Q: What is the starting design, and how does it sit on its target?

A: It is an 86-residue minibinder against an Immunity protein 30 domain-containing protein from Clostridium. All structures and outcomes here are computed predictions, and real binding may differ.

Q: The target sequence is: MIKNEELKLIEELGKIRFLDSDKEDDDEMEEEIEEKIERYENILFKLSESKEVSIISKLCSIAEDKATELSAVEYLLKVILKIVRNNDIEQGINQIIEGTLYMVPKARQKAIKLHIWILKDGNLRGKYIDALKNTQYEKKTVIKELLKEIMIMFKDEFNINEILQQI

The starting binder is: SLEEIREVLREMKRIAEENGITVPSFPQSNVREMRRQARALRQGYGELLSQFGDGDNPLEDIDDPIFIRLRELLNEVRRLFRELRQ

In silico complex, binder last:
Amino acid sequence: MIKNEELKLIEELGKIRFLDSDKEDDDEMEEEIEEKIERYENILFKLSESKEVSIISKLCSIAEDKATELSAVEYLLKVILKIVRNNDIEQGINQIIEGTLYMVPKARQKAIKLHIWILKDGNLRGKYIDALKNTQYEKKTVIKELLKEIMIMFKDEFNINEILQQI
Amino acid sequence: SLEEIREVLREMKRIAEENGITVPSFPQSNVREMRRQARALRQGYGELLSQFGDGDNPLEDIDDPIFIRLRELLNEVRRLFRELRQ
Repeated sequence: MIKNEELKLIEELGKIRFLDSDKEDDDEMEEEIEEKIERYENILFKLSESKEVSIISKLCSIAEDKATELSAVEYLLKVILKIVRNNDIEQGINQIIEGTLYMVPKARQKAIKLHIWILKDGNLRGKYIDALKNTQYEKKTVIKELLKEIMIMFKDEFNINEILQQI
Repeated sequence: SLEEIREVLREMKRIAEENGITVPSFPQSNVREMRRQARALRQGYGELLSQFGDGDNPLEDIDDPIFIRLRELLNEVRRLFRELRQ
């Protein structure tokens, strides 16, 4: 069960998630934007120690392709993976699959990156494939389309064709 | 102090470049130019976070000492800028 403190932090993260670092060129906005970036990073640092895998799908929903501050959004993805690795990996992977439904299309590029990192991780890849075999048809279809895009983008460097045949 | 900020920015730049990220150099003659340099280094840190590794690359884990150190330096720069505004 998600702690009230964690729910409040996730809610705050959502309110500040549209980090537009392009506006830092405006002297009037510079300090305000830096403070938002710092707060975003500090919230993620606190959440990175969570023992509750169910926050993963909520964290996925925070991702935005249009948030231009790379240091914050890339940190979000790595925090998600840390929570998976440090807890029940199978449940964490299922949470990423669910969370991916909230990422497409607004954070499709971040979802692609997240799934590539899973495919490259020897401790996660097998459980990811197993989770997809057991995923409901409608959800599985969304993930398959993402995987097909990755396969095309990277000339199937990750051997996705074999994955698609078995799920 | 300004000297402390310059030292932190130099160390951040060294770490980023040792790990394959090219960070633009800006003059550091005043606080505004130092903030511009700090922002470039924050972006370089973001580029390091975004890199795909080959599975043996230590930069995949946010607990990697390189990421911990860069975050510490970024927070130190933020603190030092706040002290200048006192």

Which parts meet?

A: Arginines on the binder's second and third helices face an acidic stretch of the target, including Glu31, Glu34, Glu38 and Glu41. The loop between those helices lies against the target's Tyr75, Lys78, Lys82 and Trp117.

Q: What does the first step, p.Ile62Phe with p.Arg71Val, do?

A: The predicted effect is strongly negative, with no reliable placement of the binder. Its Ile62 originally nestles among target Tyr75, Lys78, Val79 and Lys82, while Arg71 reaches target Phe45 and Tyr75. Phenylalanine may be too bulky, or valine too short.

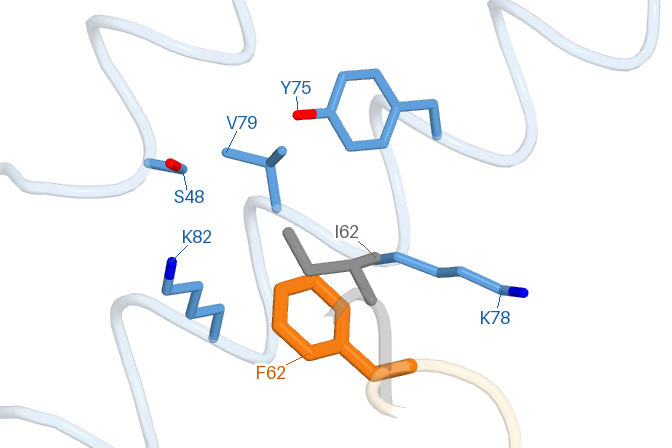
Binder p.Ile62Phe near target Tyr75, Lys78, Val79 and Lys82, with the old side chain gray, the new one orange and target residues blue. Each close-up shows one of several predicted models, with close polar atoms joined by dashes; only those that persist from model to model count as bonds in the text.

Q: What about p.Arg39Asn, p.Gly46Leu, p.Gly55Asp and p.Asp63Glu?

A: Their predicted effect is also strongly negative, and the pose becomes uncertain. The mutations alter the partners of target Asp25 and Lys82 and add side chains where glycines skim the target. Crowding is plausible, but no single cause stands out.

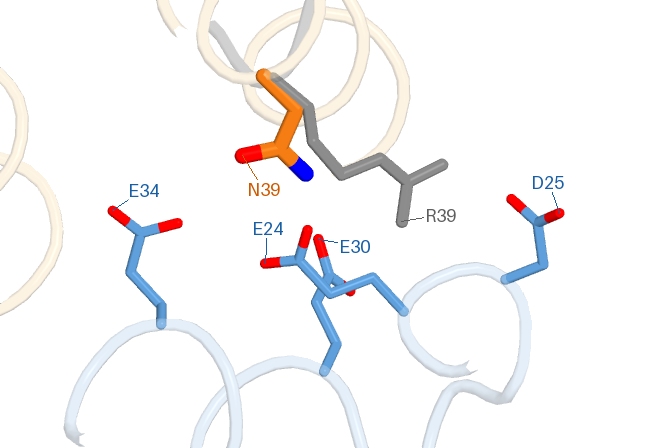
Binder p.Arg39Asn, overlaid on the earlier pose, near target Glu24 and Asp25.

Q: And p.Tyr45His, p.Glu60Tyr, p.Ile62Val and p.Arg71Leu?

A: The prediction is negative. Binder position 45 leaves target Ser71, position 60 loses its backbone hydrogen bond to target Lys78, and Val62 falls short of target Val79. Binder Leu71 trades the aromatic neighbours for target Glu41, probably a poorer match for a nonpolar side chain.

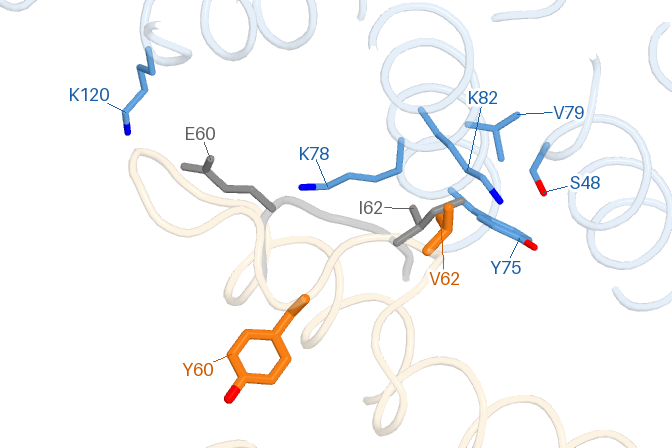
Binder p.Ile62Val and p.Glu60Tyr near target Tyr75, Lys78 and Val79.

Q: How do p.Arg78Glu and p.Arg82Met fare?

A: They have a large negative predicted effect, leaving no dependable pose. Binder Arg78 normally forms salt bridges with target Glu34 and Glu41, and Arg82 with Glu38. Reversing one charge and removing the other likely turns attraction into repulsion.

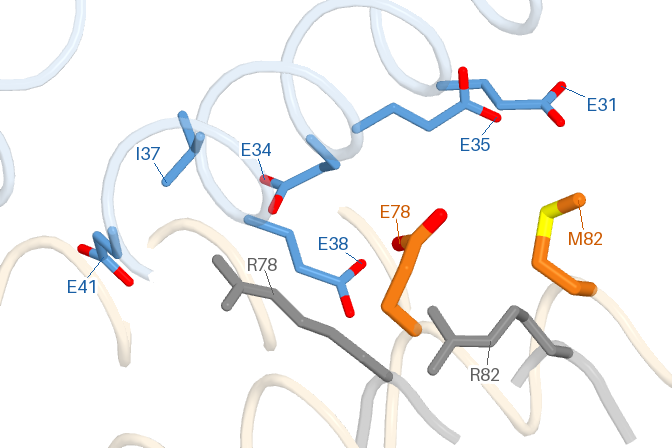
Binder p.Arg78Glu and p.Arg82Met near target Glu34, Glu38 and Glu41.

Q: What follows from p.Arg82Ile and p.Arg85Tyr?

A: A strongly negative predicted effect. The salt bridges to target Glu38 and Glu31 vanish, and neither replacement finds a lasting contact. This acidic surface appears to need positive charge from the third helix.

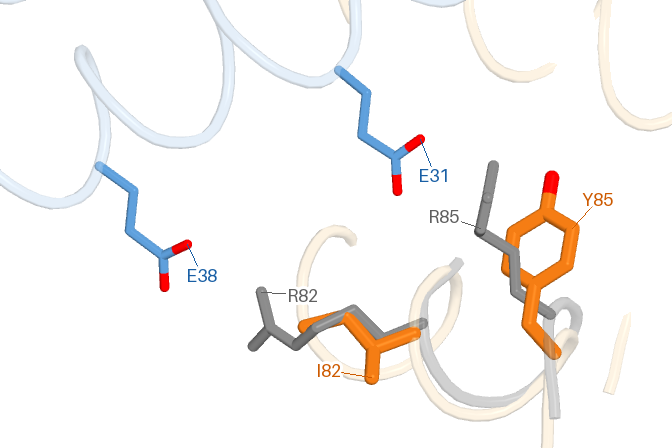
Binder p.Arg82Ile and p.Arg85Tyr near target Glu31 and Glu38.

Q: What happens with p.Leu59Ile and p.Glu60Leu?

A: The predicted effect is positive, and this becomes the running best. Binder position 59 exchanges a backbone hydrogen bond to target Lys78 for contact with target Trp117 and Lys120, while Leu60 keeps its own backbone bond to Lys78. Isoleucine against the indole ring and lysine's hydrocarbon stem may explain the gain, though either mutation could contribute.

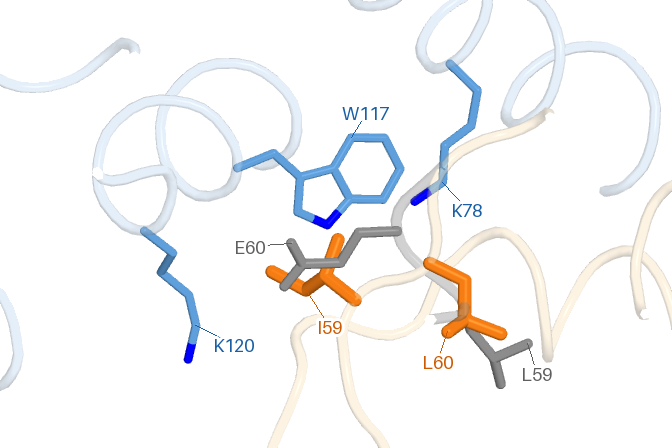
Binder p.Leu59Ile and p.Glu60Leu near target Lys78, Trp117 and Lys120.

Q: On that new base, what do p.Phe52Leu and p.Leu60Ile do?

A: The predicted effect is neutral, so neither is kept. Binder Leu52 gives up target Lys113 and Ile116, gains Trp117 and stays against Phe154, apparently an even trade. Binder Ile60 retains the backbone bond to target Lys78.

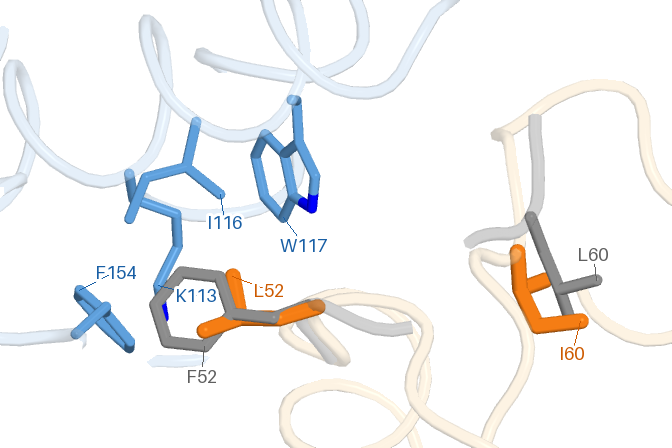
Binder p.Phe52Leu and p.Leu60Ile near target Ile116, Trp117 and Phe154.

Q: Next come p.Arg32His, p.Glu47Asp, p.Ser50Thr and p.Arg78Lys. What results?

A: The prediction is strongly negative, without a trustworthy pose. Lysine keeps the charge at binder position 78, but may not span target Glu34 and Glu41 as arginine's broad tip does. Branching at position 50, tight against target Leu70 and Glu74, is another possible cause.

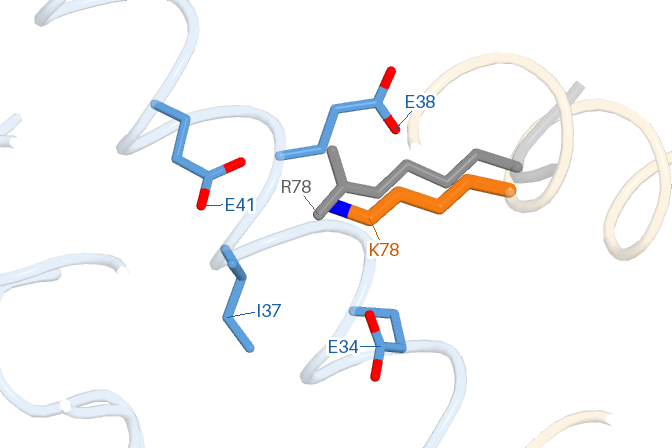
Binder p.Arg78Lys near target Glu34, Glu38 and Glu41.

Q: What of p.Ser50Ala, p.Arg71Pro, p.Leu74Lys and p.Arg82Asn?

A: Their predicted effect is heavily negative, and no convincing complex forms. Proline may distort the binder's third helix, and asparagine cannot reproduce Arg82's salt bridge to target Glu38.

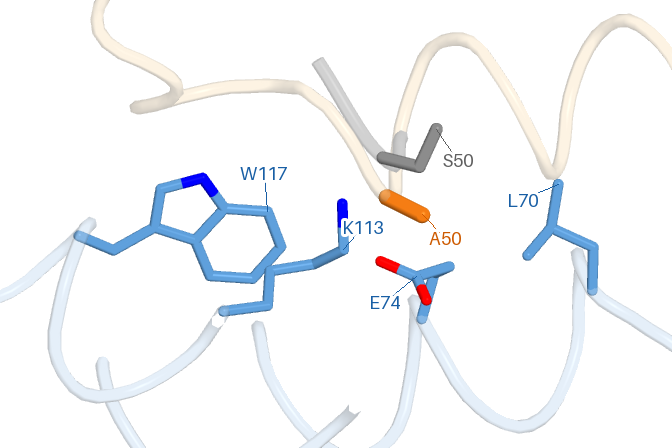
Binder p.Ser50Ala, superimposed on the earlier pose, near target Leu70, Glu74 and Lys113.

Q: And p.Asp63Glu with p.Leu74Ala?

A: These come out negative in the prediction. Binder Glu63 keeps the salt bridge to target Lys82, and Leu74 only grazes the target before its replacement, so local contacts explain little. Farther away, binder Arg42 loses its bridge to target Glu24.

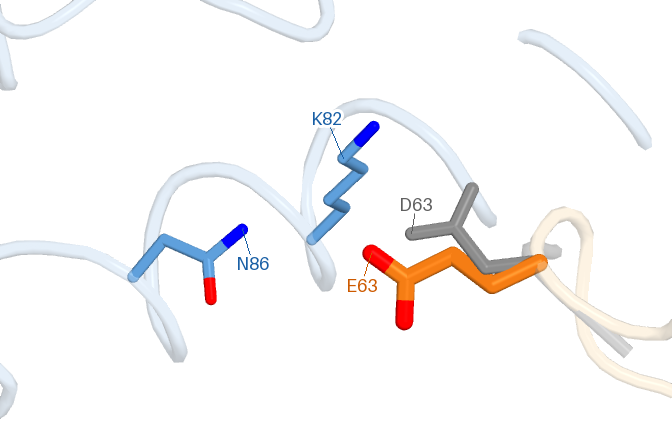
Binder p.Asp63Glu near target Lys82 and Asn86.

Q: What comes of p.Ala38Arg, p.Tyr45Ile, p.Gln51Ser and p.Phe52Leu?

A: A positive predicted effect, and all four join the running best. Binder Arg38 forms salt bridges with target Glu31 and Glu34, where alanine offers no stable contact. Binder Leu52 meets target Ile116, Trp117 and Phe154, Ser51 preserves a backbone bond to Trp117, and Ile45 lets go of target Ser71. Better charge pairing and hydrophobic fit may both help, but the credit cannot be divided.

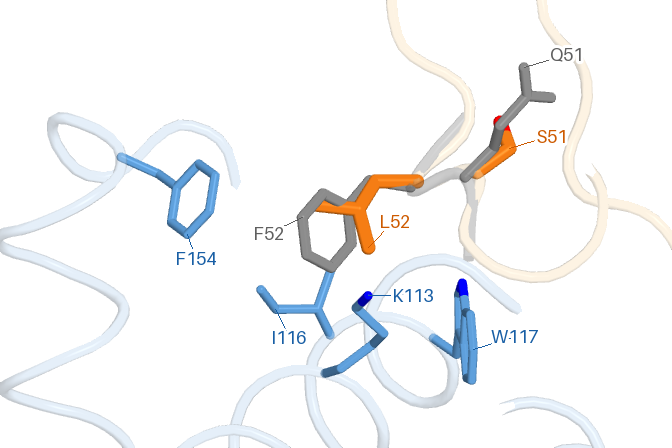
Binder p.Phe52Leu and p.Gln51Ser near target Ile116, Trp117 and Phe154.

Q: From there, what do p.Arg32Ala and p.Arg38Phe do?

A: Little changes in the prediction, and the running best stands. The salt bridges from these positions to target Asp27, Glu31 and Glu34 disappear, but binder Phe38 still leans on Glu34, and Arg39 picks up target Glu30. Arg38's charge therefore seems dispensable here.

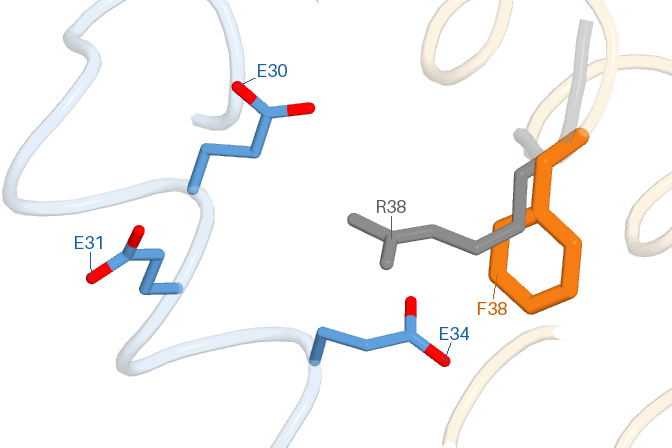
Binder p.Arg38Phe near target Glu30, Glu31 and Glu34.

Q: How about p.Arg32Leu, p.Arg35His, p.Arg42Trp and p.Ile59Val?

A: The predicted effect is sharply negative. Binder Trp42 gains hydrogen bonds to target Glu41 and Ser71 but forfeits salt bridges to Glu34 and Glu69. The bridges from positions 32 and 35 also go, and Val59 withdraws from target Trp117 and Lys120. The new contacts apparently cannot offset these losses.

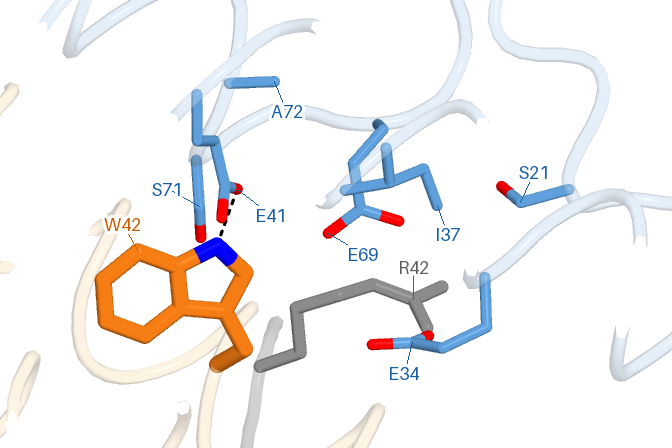
Binder p.Arg42Trp near target Glu34, Glu41, Glu69 and Ser71.

Q: And p.Arg42Asn, p.Gly46Pro, p.Ile59Val and p.Phe67Ile?

A: Together they have a negative predicted effect. Binder Asn42 hydrogen-bonds to target Glu34 but misses Glu69, Val59 loses target Lys120, and Ile67 leaves target Tyr75. Binder Pro46 touches target Glu74 and Tyr75, though it may strain its helix.

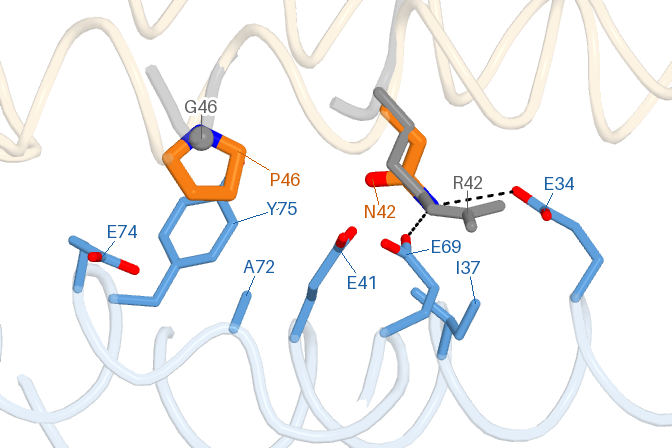
Binder p.Arg42Asn and p.Gly46Pro near target Glu34, Glu69, Glu74 and Tyr75.

Q: What do p.Arg39Asp and p.Phe81Leu bring?

A: Their predicted effect is neutral, and they are not adopted. Binder position 39 loses a hydrogen bond to the backbone of target Ser21 and puts negative charge near target Glu34, while Phe81 has only a faint contact to lose. Both positions seem peripheral.

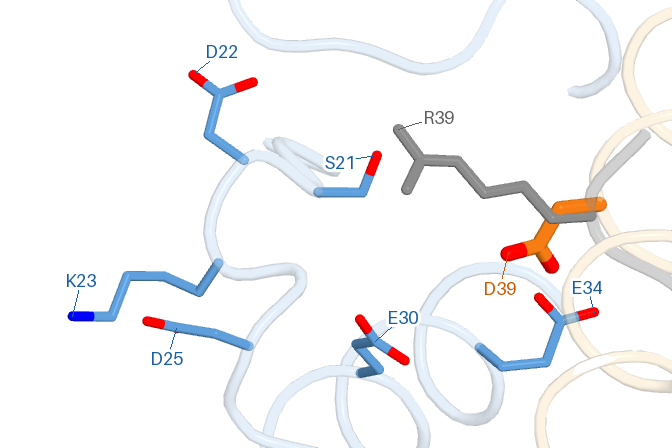
Binder p.Arg39Asp near target Ser21, Glu30 and Glu34.

Q: What about p.Gly46Leu with p.Arg71Ile?

A: Here the prediction is negative. Binder Ile71 loses arginine's hydrogen bond to target Asn42 and its contact with Phe45. Binder Leu46 presses against target Ser71, while nearby Arg42 and Leu49 lose contacts, suggesting that the added bulk may displace the helix.

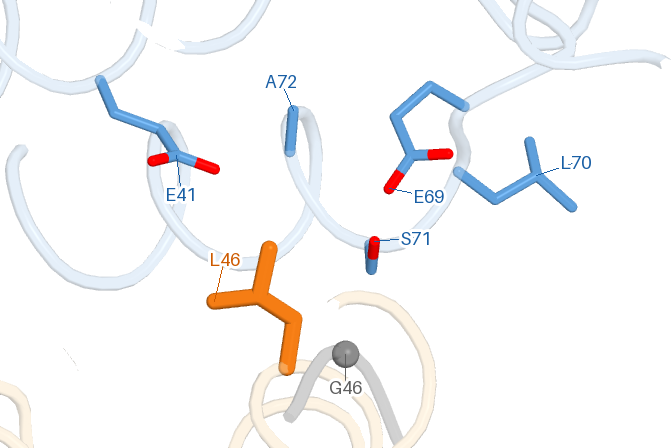
Binder p.Gly46Leu near target Glu69, Leu70 and Ser71.

Q: And p.Arg32Met with p.Phe81Asp?

A: The predicted effect is neutral, leaving the running best in place. Binder Met32 drops the salt bridge to target Asp27, and Asp81 sits near the like-charged target Glu31. Exposure to water at the interface's edge may soften both changes.

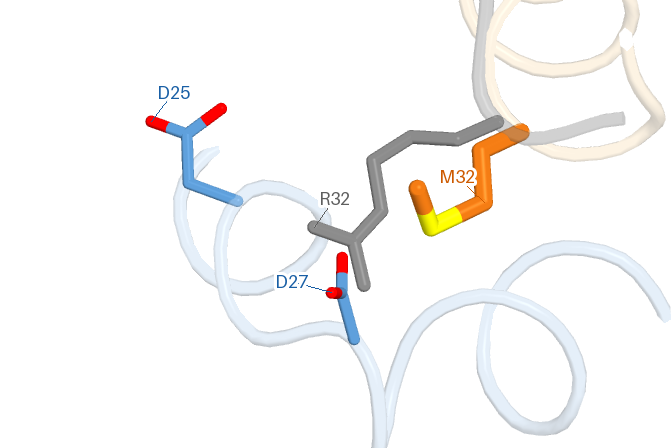
Binder p.Arg32Met near target Asp25 and Asp27.

Q: How do p.Glu47Lys, p.Ser50Ala, p.Ile62Asn and p.Leu74Ile turn out?

A: About even in the prediction, so none is carried forward. Binder Ala50 loses the hydrogen bond to target Glu74 but gains a backbone bond to Lys113. Binder Asn62 leaves target Tyr75 and Val79 yet stays against Lys78 and Lys82, so this site apparently tolerates a small polar residue. Positions 47 and 74 remain marginal contacts.

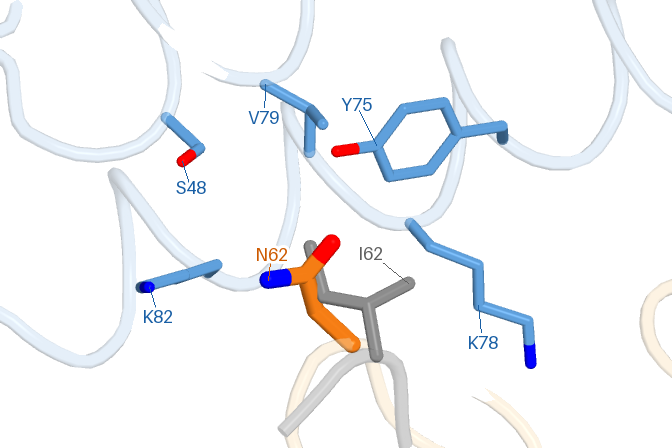
Binder p.Ile62Asn near target Tyr75, Lys78, Val79 and Lys82.

Q: Which design is best overall?

A: The one carrying p.Ala38Arg, p.Tyr45Ile, p.Gln51Ser, p.Phe52Leu, p.Leu59Ile and p.Glu60Leu. It is predicted to improve on the start, with a confidently modelled interface.

Its sequence is: SLEEIREVLREMKRIAEENGITVPSFPQSNVREMRRQRRALRQGIGELLSSLGDGDNPILDIDDPIFIRLRELLNEVRRLFRELRQ

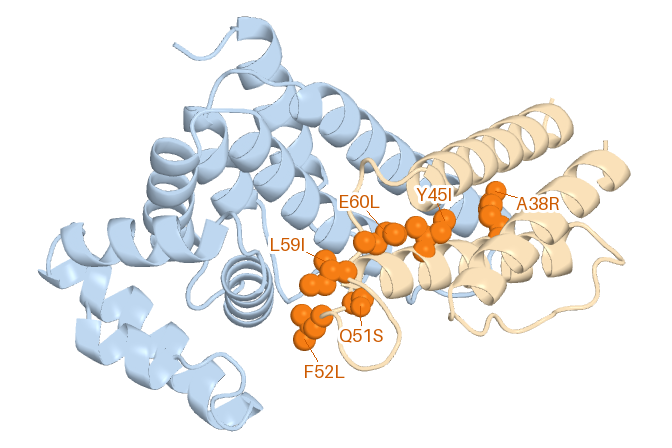
The final complex, with the target pale blue, the binder pale orange and side chains that differ from the start as orange spheres.

Q: What does this target want from a binder?

A: The predictions favor arginines at binder positions 42, 78 and 82, facing target Glu34, Glu38, Glu41 and Glu69, and at 71, reaching target Asn42 and Phe45. Every variant replacing one of these fares worse, although always alongside other mutations. Binder Arg35 and Arg85 likely add support, while positions 32, 38, 39 and 81 are more forgiving.

In the binder's loop, they favor hydrophobic residues, Leu52 and Ile59, around target Trp117, with a backbone bond from position 60 to target Lys78 and Asp63 paired with target Lys82. They disfavor stripping positive charge from the central arginine sites, enlarging Gly46, shortening Ile59 and putting proline in the contacting helices.